# Side-chain changes in an antibody Fv against an Alistipes helix-turn-helix protein

The target is a DNA-binding helix-turn-helix protein from Alistipes, or possibly one domain of it.

Target sequence: MSVLTLRKRIIYDTHGANIYINICTTKIFIEKVKMTISYQEEIKFISNKIRELRKEKQMTVQELAYRCDMERSNMSRIESGRTNLTVKTMCIICNALNVNLRDIIR

Starting Fv, with heavy and light chains each numbered sequentially: VH: QVQLVQSGAEVKKPGASVKVSCKASGYTFTDNIMHWVRQAPGQGLEWMGRINMIADIIKYAPRLQDRVTMTRDTSTSTVYMELSSLRSEDTAVYYCARDEISHHSLDYWGQGTTVTVSS VL: DVVMTQSPLSLPVTLGQPASISCKSSQSLLDDDGNNYLNWFQQRPGQSPRRLIYEASNRASGVPDRFSGSGSGTDFTLKISRVEAEDVGVYYCMQSVHDRWTFGQGTRLEIK

Here is the predicted structure of the unmutated complex.
């Protein structure tokens, strides 16, 4: 009988969930770990993506805000990640940038 | 060349509705904003609202928002303004005007549509 | 709403002489981007309005250089250096910084 040695490895399944593999010399044990989405991280990602796309299109913050029918200060808060976004607001911004919603979400 | 061509004059009775059209040409219709402005006889200009075709948002002057509806038809590059429950004080020339977006301004104006409300 | 007040409301001018029109707003038209969103329009008799000035001081394309705009915040001025016969009409200021755009009452320019 082999001595069992337990090692952990992390891999991803097709749904993006973290899977820990416990490897023993004679068996492999798979332990699924829950995937958690951080809304703080997603807001930061979306905000950075909006800023990047705006700069690519050579728009000022004021121009994007105006195209969205919103105050410049509101757009500035959105781009700095200081405010939560509704799906409606994300769609408005994407239309103003002429991009798809998938271009600003993970 | 940018052009805004409006529908012809209208005569209406109080309580009726009127729908004025503004056909745009010479620029990208869907990447723009259109405003409506009216002028009663011998009076100044009154901003009625705007249709933002970029964001798909419409904003109305609060004094009119219960009675005004703005729509568009992208296939014909046409915006519409409909005013309901007409009163004699709605007698005016109605203009569409294009937003020069980068400058928050009205760079091209339609020829105007005279709406007369009389009993 | 932002109230736009023009003076004078009637401006008789001798041909070749300067003209000056004042526009005052009840709130600042200076936006966070450093621009004053104040517009000037000319309406000749029987015509649609025509833009003269945007962002307080920028002359629109095709507008003669005898027209100039100045001012900041709440106080703005349109000047015509030498009035010509074709300048007869009504002049309007308009603010475009606040959500509900508003016009001044108009200034009627006439030749004496």
């Amino acid at each position: 009988m082999s001595v069992l040695t337990l090692r952990k490895r992390i891999i991803y399944d097709t749904h993006g969930a973290n899977i820990y593999i416990n490897i023993c010399t004679t068996k492999i044990f798979i332990e699924k770990v829950k995937m958690t989405i951080s809304y703080q991280e997603e807001i930061k990602f979306i905000s950075n993506k909006i800023r990047e796309l705006r700069k690519e299109k050579q728009m000022t913050v004021q121009e994007l805000a105006y195209r969205c029918d919103m105050e410049r200060s509101n757009m500035s808060r959105i781009e700095s990640g200081r405010t939560n976004l509704t799906v409606k607001t994300m769609c408005i911004i994407c239309n103003a940038l002429n991009v798809n919603l998938r271009d600003i979400i993970r | 060349q940018v052009q805004l061509v409006q529908s012809g004059a209208e005569v209406k009775k109080p309580g009726a509705s009127v729908k004025v059209s503004c056909k745009a040409s010479g620029y990208t219709f869907t990447d723009n904003i259109m405003h409506w402005v009216r002028q009663a006889p011998g009076q100044g200009l009154e901003w009625m609202g705007r249709i933002n075709m970029i964001a798909d948002i419409i904003k109305y002057a609060p004094r009119l928002q219960d009675r005004v509806t703005m729509t568009r038809d992208t296939s014909t590059s046409t915006v519409y303004m409909e005013l309901s429950s007409l009163r004699s004080e709605d007698t005016a020339v109605y203009y569409c005007a294009r937003d020069e977006i980068s400058h928050h301004s009205l760079d091209y104006w339609g020829q105007g549509t005279t709406v007369t409300v009389s009993s | 709403d932002v109230v736009m007040t023009q003076s004078p409301l009637s401006l008789p001018v001798t041909l070749g002489q300067p003209a000056s029109i004042s526009c005052k707003s009840s709130q600042s038209l200076l936006d966070d981007d450093g621009n004053n969103y104040l517009n000037w329009f000319q309406q000749r008799p029987g015509q649609s309005p025509r833009r003269l000035i945007y962002e307080a001081s920028n002359r629109a394309s095709g507008v003669p250089d005898r027209f100039s705009g100045s001012g900041s915040g709440t106080d703005f001025t349109l000047k015509i250096s030498r009035v010509e016969a074709e300048d007869v009409g009504v002049y309007y200021c308009m603010q475009s910084v606040h959500d509900r755009w508003t016009f001044g009452q108009g200034t009627r320019l006439e030749i004496k």

Every structure and effect on binding described here is a computed prediction, presumably a reasonable guess, and none has been measured.

## 1. Light Y37→S

Problem: Would the binder bind better or worse after light Y37→S?

Solution: Neither; predicted binding is similar. Light Y37, in CDR-L1, only grazes target Q62, and the much shorter serine makes no lasting contact with the target. The ring seems to contribute little in this setting. The starting design remains the parent sequence, the best so far and the basis for the next candidate.

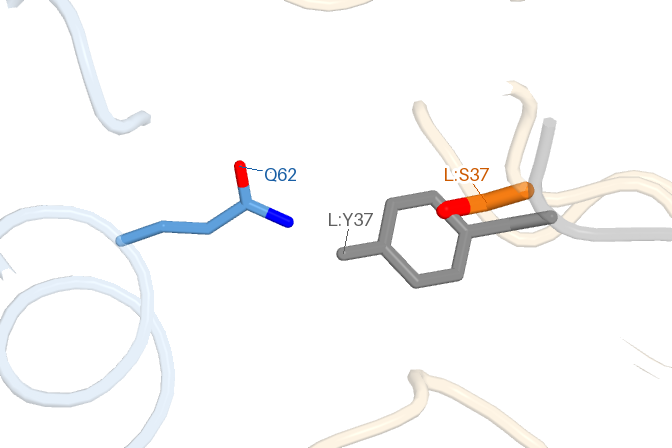
Light Y37→S beside target Q62, with the old side chain gray, the new one orange and the target blue. These views use one predicted model apiece and draw its polar contacts as dashes; the text goes by what most predictions agree on, which may be fewer bonds.

## 2. Light V97→L

Problem: Does light V97→L disrupt the binder's association with the target?

Solution: No, association is predicted to be about the same. In CDR-L3, valine has no stable target contact, while the longer leucine just reaches target Q62. Elsewhere, light D33 settles against target T60 and light D31 loses its hydrogen bond to target Q62. These shifts may offset one another. The parent sequence stays.

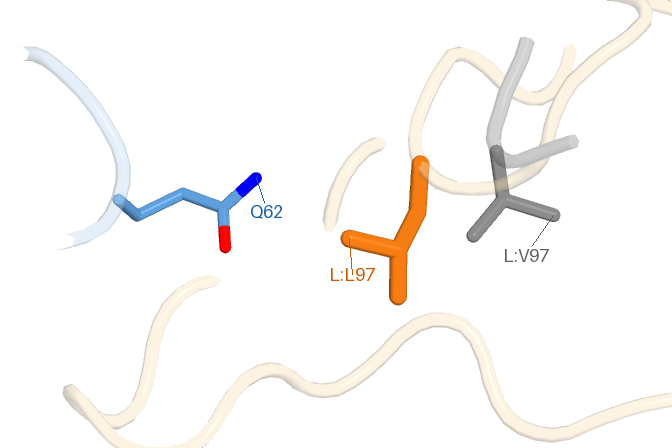
Light V97→L, shown with target Q62.

## 3. Heavy I33→F

Problem: Assuming the heavy I33→F candidate were built, would it beat the parent sequence at binding the target?

Solution: Probably not; they are expected to be even. Heavy I33, in CDR-H1, rests against target Y66. Phenylalanine keeps that contact and also reaches target R67, with no evident benefit. Either hydrophobic side chain seems able to cover the tyrosine ring. Isoleucine is retained.

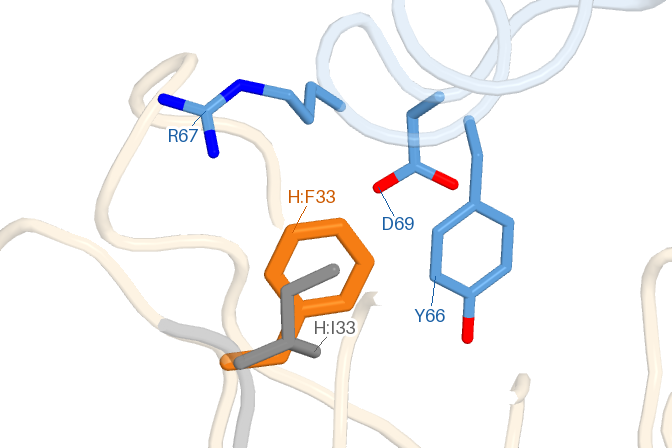
Heavy I33→F with target Y66, R67 and D69.

## 4. Heavy A55→K

Problem: Would binding be better or worse after heavy A55→K?

Solution: Worse, according to the prediction. The methyl group of heavy A55, in CDR-H2, sits against target C68. The lysine candidate cannot be placed reliably on the target, so its contacts are unknown. A long, charged side chain plausibly fits poorly in a spot that suits a small, nonpolar one. Alanine stays.

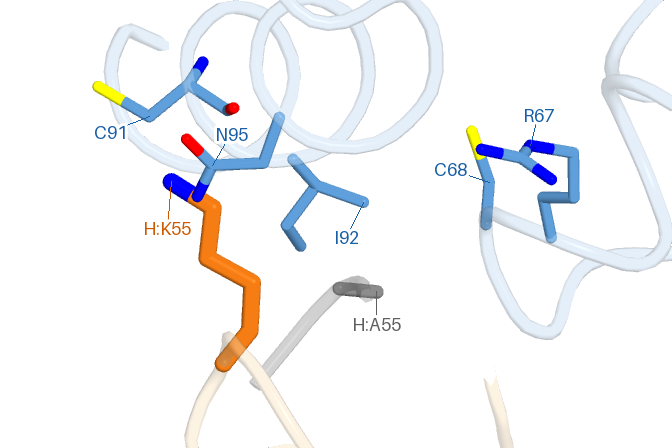
Heavy A55→K laid onto the parent's pose, with target R67, C68, C91, I92 and N95.

## 5. Heavy L106→D

Problem: Does heavy L106→D disrupt association with the target?

Solution: Yes, predicted association is weaker. Heavy L106 makes no persistent target contact, and the candidate has no dependable binding pose, so contacts do not explain the result. One possibility is that leucine supports the base of CDR-H3, where a charged group would disturb the antibody's own packing. The change is dropped.

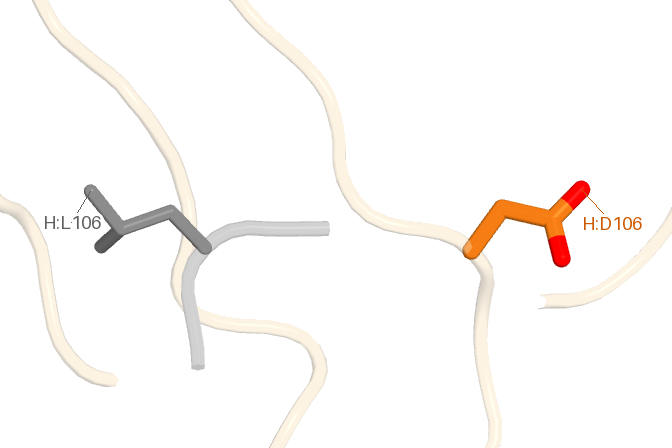
Heavy L106→D laid onto the parent's pose, with no target residue near enough to draw.

## 6. Heavy H104→Q

Problem: If the heavy H104→Q candidate were built, would it outdo the parent sequence at binding?

Solution: Most likely, yes; it is predicted to bind better. Heavy H104, in CDR-H3, lies against target Q62 and Y66. Glutamine preserves that packing and adds a hydrogen bond to target Q62, while light D31 loses its own bond to that residue. A flexible amide can both donate and accept hydrogen bonds, and may meet the target's amide more readily than a rigid histidine ring does. This candidate becomes the parent sequence.

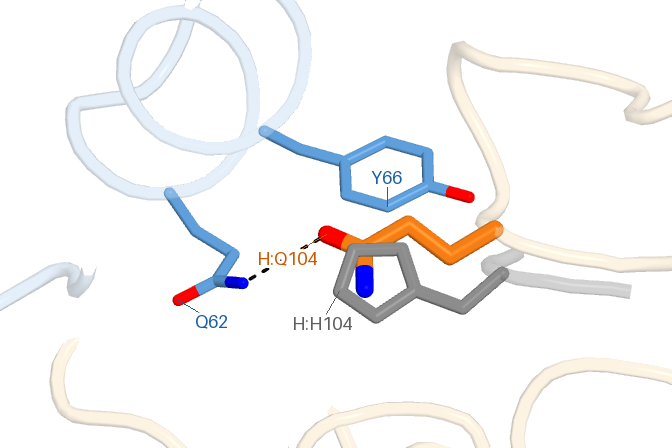
Heavy H104→Q with target Q62 and Y66.

## 7. Heavy I33→P

Problem: Would the binder fare better or worse after heavy I33→P?

Solution: Far worse, as computed. Isoleucine covers target Y66, whereas the proline candidate yields no trustworthy complex. Phenylalanine is tolerated here, so the trouble probably goes beyond losing isoleucine's exact shape. Proline restricts the backbone and removes its amide hydrogen, which could distort CDR-H1. The parent sequence is unchanged.

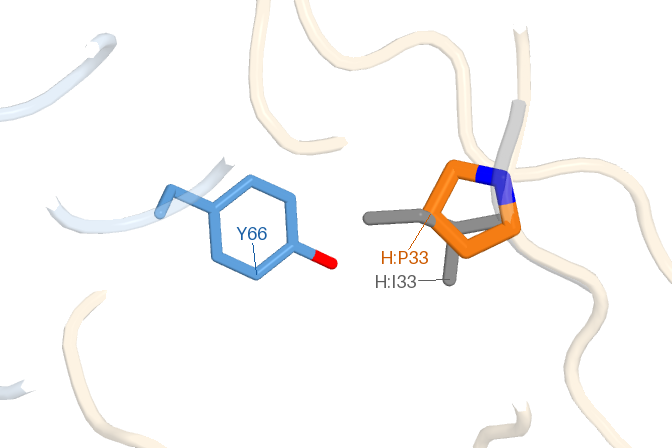
Heavy I33→P laid onto the parent's pose, beside target Y66.

## 8. Heavy S102→Y

Problem: Does heavy S102→Y interfere with the binder's association with the target?

Solution: Yes, the predicted disruption is severe. Heavy S102, in CDR-H3, only brushes target E63, yet with tyrosine there the binder has no well-defined position on the target. A light contact need not mean spare room: the bulky ring may crowd the interface or reshape the loop. Serine is kept.

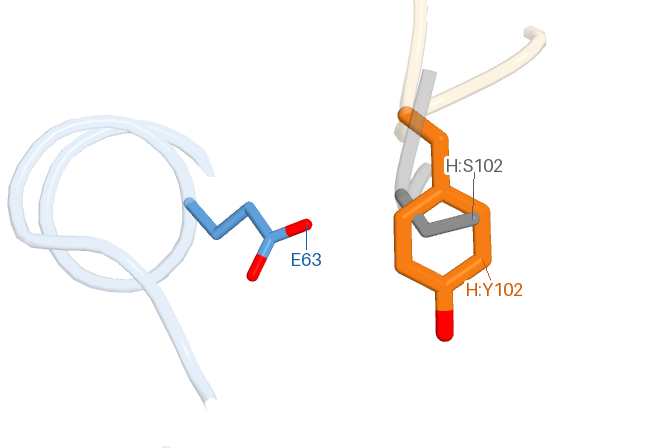
Heavy S102→Y near target E63.

## 9. Heavy Q104→S / light D33→S

Problem: Does the heavy Q104→S / light D33→S candidate bind the target less well than the parent sequence?

Solution: Yes, far less well in the prediction. At heavy 104, serine gives up the hydrogen bond and packing with target Q62 and scarcely reaches target Y66. At light 33, in CDR-L1, serine loses aspartate's salt bridge to target R72 and most of its contact with target T60. Heavy N52 gains a hydrogen bond to the backbone of target Y66, apparently too little to compensate. Lost reach and lost charge may both matter, but their shares cannot be separated. Neither change is kept.

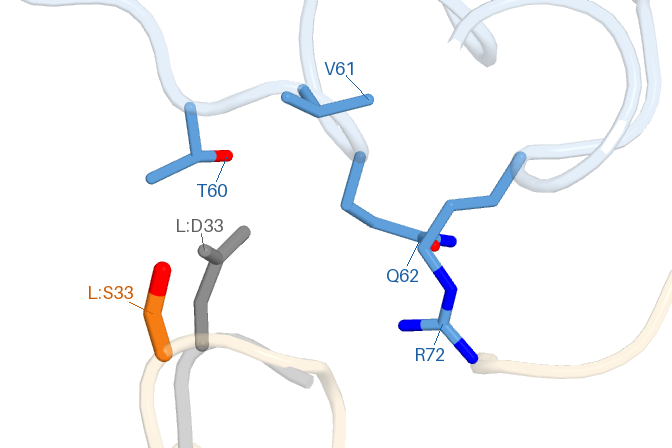
Light D33→S with target T60, V61, Q62 and R72.

## 10. Heavy N52→G / light D99→G

Problem: Assuming the heavy N52→G / light D99→G candidate were built, would it beat the parent sequence?

Solution: Probably not; it is expected to fall far short. Heavy N52, in CDR-H2, hydrogen-bonds to the backbone of target R67 and both bonds to and rests against target D69. Light D99, in CDR-L3, sits near the like charges of target D69 and E71. The candidate has no reliable pose. Any relief from repulsion may be outweighed by lost hydrogen bonds or looser loops, though neither change can be blamed alone. Both are discarded.

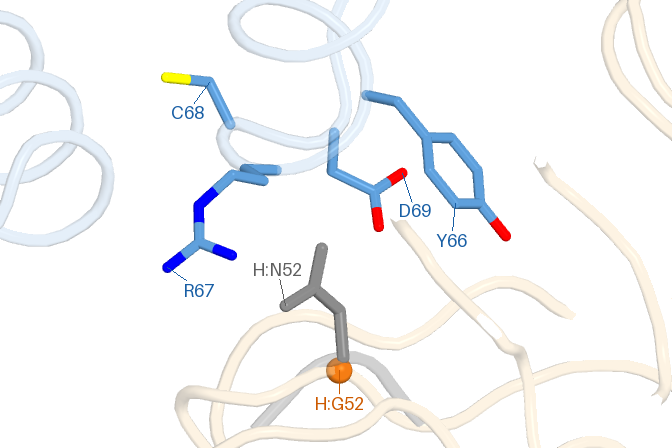
Heavy N52→G laid onto the parent's pose, with target Y66, R67, C68 and D69.

## 11. Heavy R50→N

Problem: Would the binder bind better or worse after heavy R50→N?

Solution: Much worse, by the prediction. Heavy R50, in CDR-H2, forms a salt bridge with target D69. Asparagine is shorter and neutral, and no convincing complex emerges with it. This single change suggests that a long, positive partner for target D69 is an important anchor. Arginine stays.

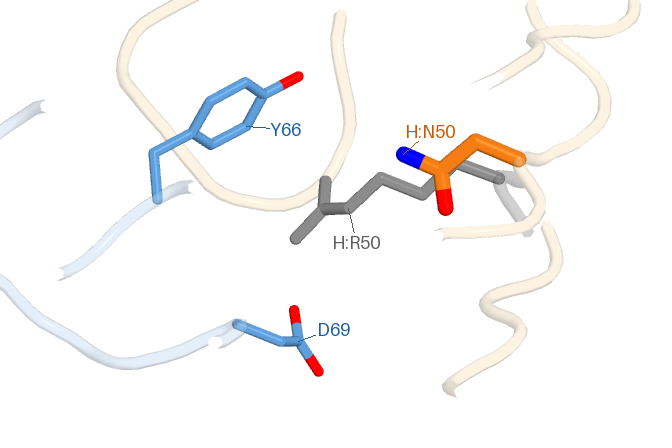
Heavy R50→N with target Y66 and D69.

## 12. Light D33→Y

Problem: Does light D33→Y disrupt association with the target?

Solution: Yes, modelled association is weaker. Tyrosine keeps the contact with target T60, leans on target V61 and hydrogen-bonds to that residue's backbone, but forfeits the salt bridge to target R72. The charge pair appears to be worth more than the added contacts, a reading consistent with candidate 9. Aspartate is retained.

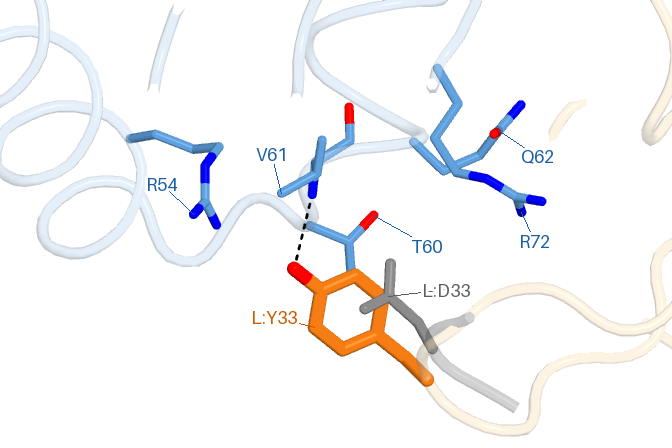
Light D33→Y with target R54, T60, V61, Q62 and R72.

## 13. Light V97→L

Problem: Does the light V97→L candidate bind less well than the present parent sequence?

Solution: No, it is predicted to bind better. Valine and leucine both merely skim target Q62, so the contacts do not account for the gain. The same change is neutral in candidate 2, which differs only in having histidine at heavy 104. Its value may therefore depend on that position. Light V97→L joins heavy H104→Q in the parent sequence.

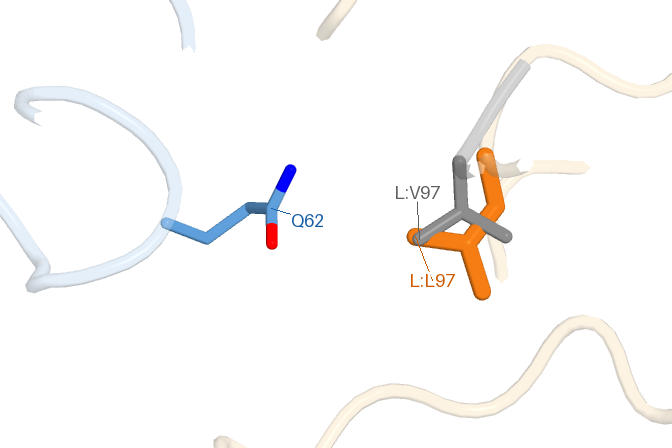
Light V97→L beside target Q62.

## 14. Heavy M53→L / heavy Q104→F

Problem: If built, would the heavy M53→L / heavy Q104→F candidate beat the parent sequence at binding?

Solution: Probably not; its predicted binding falls far short. Neither residue at heavy 53 holds a target contact. Phenylalanine at heavy 104 still lies against target Q62 and Y66 but cannot make glutamine's hydrogen bond. Packing is also lost between heavy I101 and target R67 and between light D32 and target R72, while light D99 is no longer close to target D69. The ring may shift the interface, although an indirect effect of heavy M53→L cannot be excluded. Neither change carries forward.

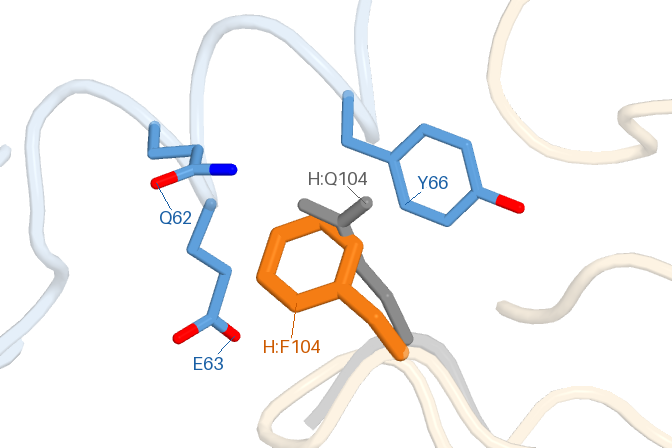
Heavy Q104→F with target Q62, E63 and Y66.

## 15. Heavy I101→L / light D32→G

Problem: Would binding be better or worse after heavy I101→L / light D32→G?

Solution: Better, as modelled. In CDR-H3, heavy I101 touches target Y66 and R67, and leucine keeps only the latter. Glycine at light 32 gives up a salt bridge and nearly all contact with target R72, and heavy D31 loses its salt bridge to target R67. In return, light D31 nestles against target Q62 and light D33 hydrogen-bonds to that residue's backbone. Glycine may let CDR-L1 settle more closely, but neither change is tested alone, so the gain belongs to the pair. Both enter the parent sequence.

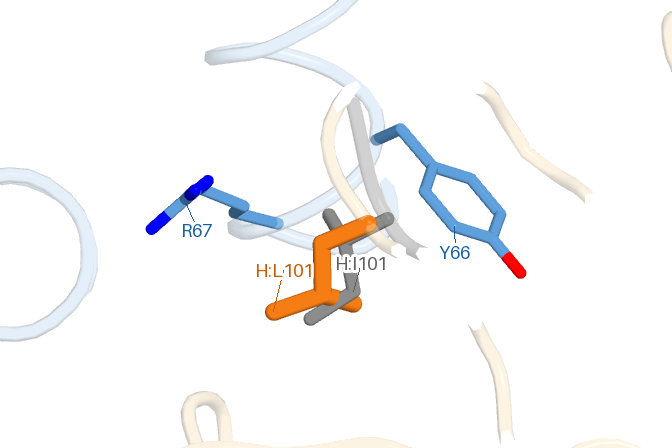
Heavy I101→L with target Y66 and R67.

## 16. Heavy S102→N

Problem: Does heavy S102→N disrupt the binder's association with the target?

Solution: No, predicted association is essentially unaffected. Serine grazes target E63 and R67, while asparagine rests on the first and hydrogen-bonds to the second. Such polar contacts may do little more than replace contacts with water. The position seems to accept a modest side chain more readily than tyrosine's ring. The parent sequence keeps serine.

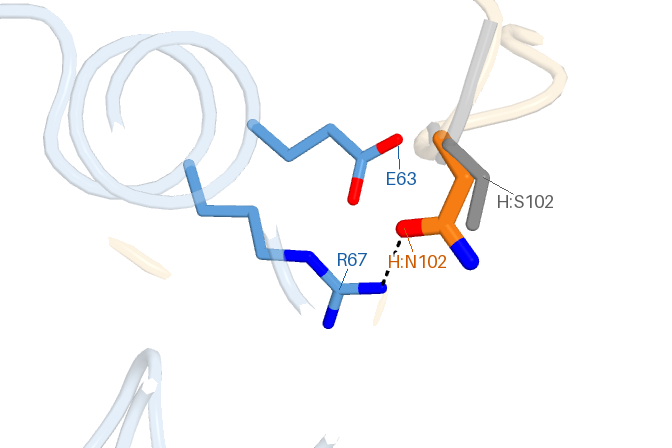
Heavy S102→N with target E63 and R67.

## 17. Heavy D99→N

Problem: Does the heavy D99→N candidate bind the target less well than the parent sequence?

Solution: Yes, it is expected to bind less well. At this CDR-H3 position, both residues touch target Y66 and hydrogen-bond to it, and heavy N52 even gains packing against target D69. The contacts alone give no explanation. A charged carboxylate may accept the tyrosine's hydrogen bond more strongly than an amide, or better support the loop. Aspartate stays.

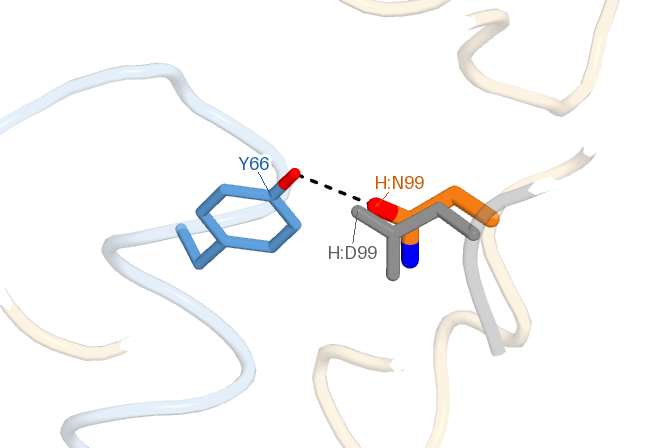
Heavy D99→N beside target Y66.

## 18. Heavy D99→F

Problem: Assuming the heavy D99→F candidate were built, would it beat the parent sequence?

Solution: Probably not; computed binding is far worse. Phenylalanine still meets target Y66 but has no hydrogen bond to it, and that tyrosine also loses its bond to heavy H35 and its packing with heavy I33. Heavy N52 switches its backbone bond from target R67 to target Y66 and gains packing with target D69, while heavy D31 regains its salt bridge to target R67. Despite these gains, the bulky ring appears to upset the partly polar pocket around the tyrosine. The change is rejected.

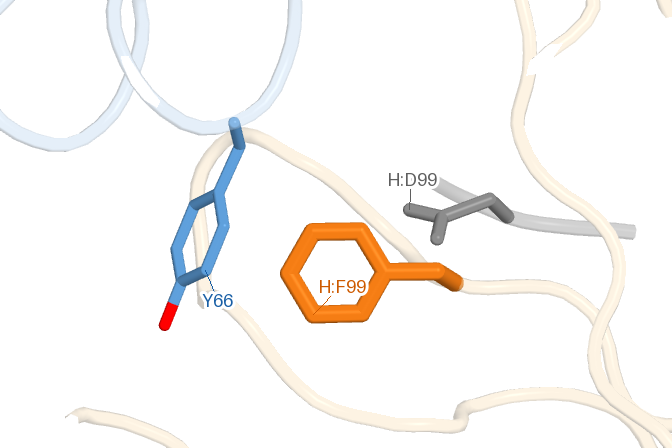
Heavy D99→F beside target Y66.

## The resulting design

The best design overall is candidate 15, which carries heavy I101→L / heavy H104→Q / light D32→G / light V97→L. It is predicted to bind far better than the starting design, with moderate confidence in the modelled interface.

Final sequence: VH: QVQLVQSGAEVKKPGASVKVSCKASGYTFTDNIMHWVRQAPGQGLEWMGRINMIADIIKYAPRLQDRVTMTRDTSTSTVYMELSSLRSEDTAVYYCARDELSHQSLDYWGQGTTVTVSS VL: DVVMTQSPLSLPVTLGQPASISCKSSQSLLDGDGNNYLNWFQQRPGQSPRRLIYEASNRASGVPDRFSGSGSGTDFTLKISRVEAEDVGVYYCMQSLHDRWTFGQGTRLEIK

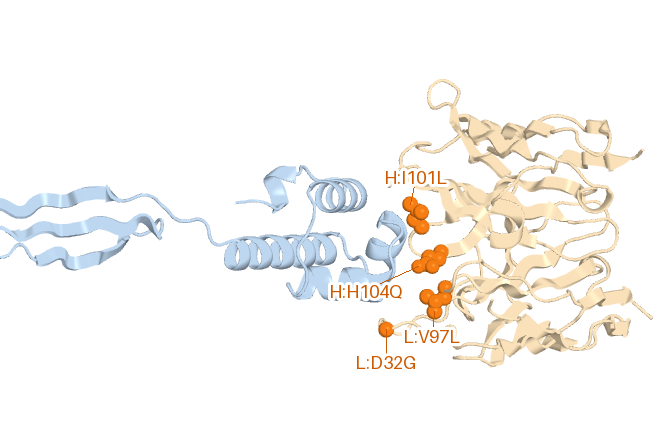
The whole final complex, with the target pale blue, the binder pale orange and side chains that differ from the start as orange spheres.

## What this target wants from a binder

The predictions favor surrounding target Y66 with both nonpolar and polar groups. Heavy I33 and light W101 supply packing, while heavy H35 and heavy D99 supply hydrogen bonds. Heavy 33 also accepts phenylalanine, but at heavy 99 even asparagine falls short of aspartate. At heavy 104, glutamine is favored, apparently because it reaches target Y66 while hydrogen-bonding to target Q62.

On either side, the predictions favor complementary charges: arginine at heavy 50 for target D69 and aspartate at light 33 for target R72. In the final model, heavy K59 also pairs with target D69, and heavy N52 holds the backbone of target R67. Leucine at light 97 is favored alongside heavy Q104, and heavy L101 and light G32 are favored as a pair.

The predictions argue against neutralizing heavy R50, heavy D99 or light D33, and against large side chains at heavy 55, which faces target C68, or at heavy 102. They also disfavor changes likely to unsettle the loops, such as proline at heavy 33 or aspartate at heavy 106. Added contacts alone do not ensure better predicted binding, especially when they cost one of these anchors.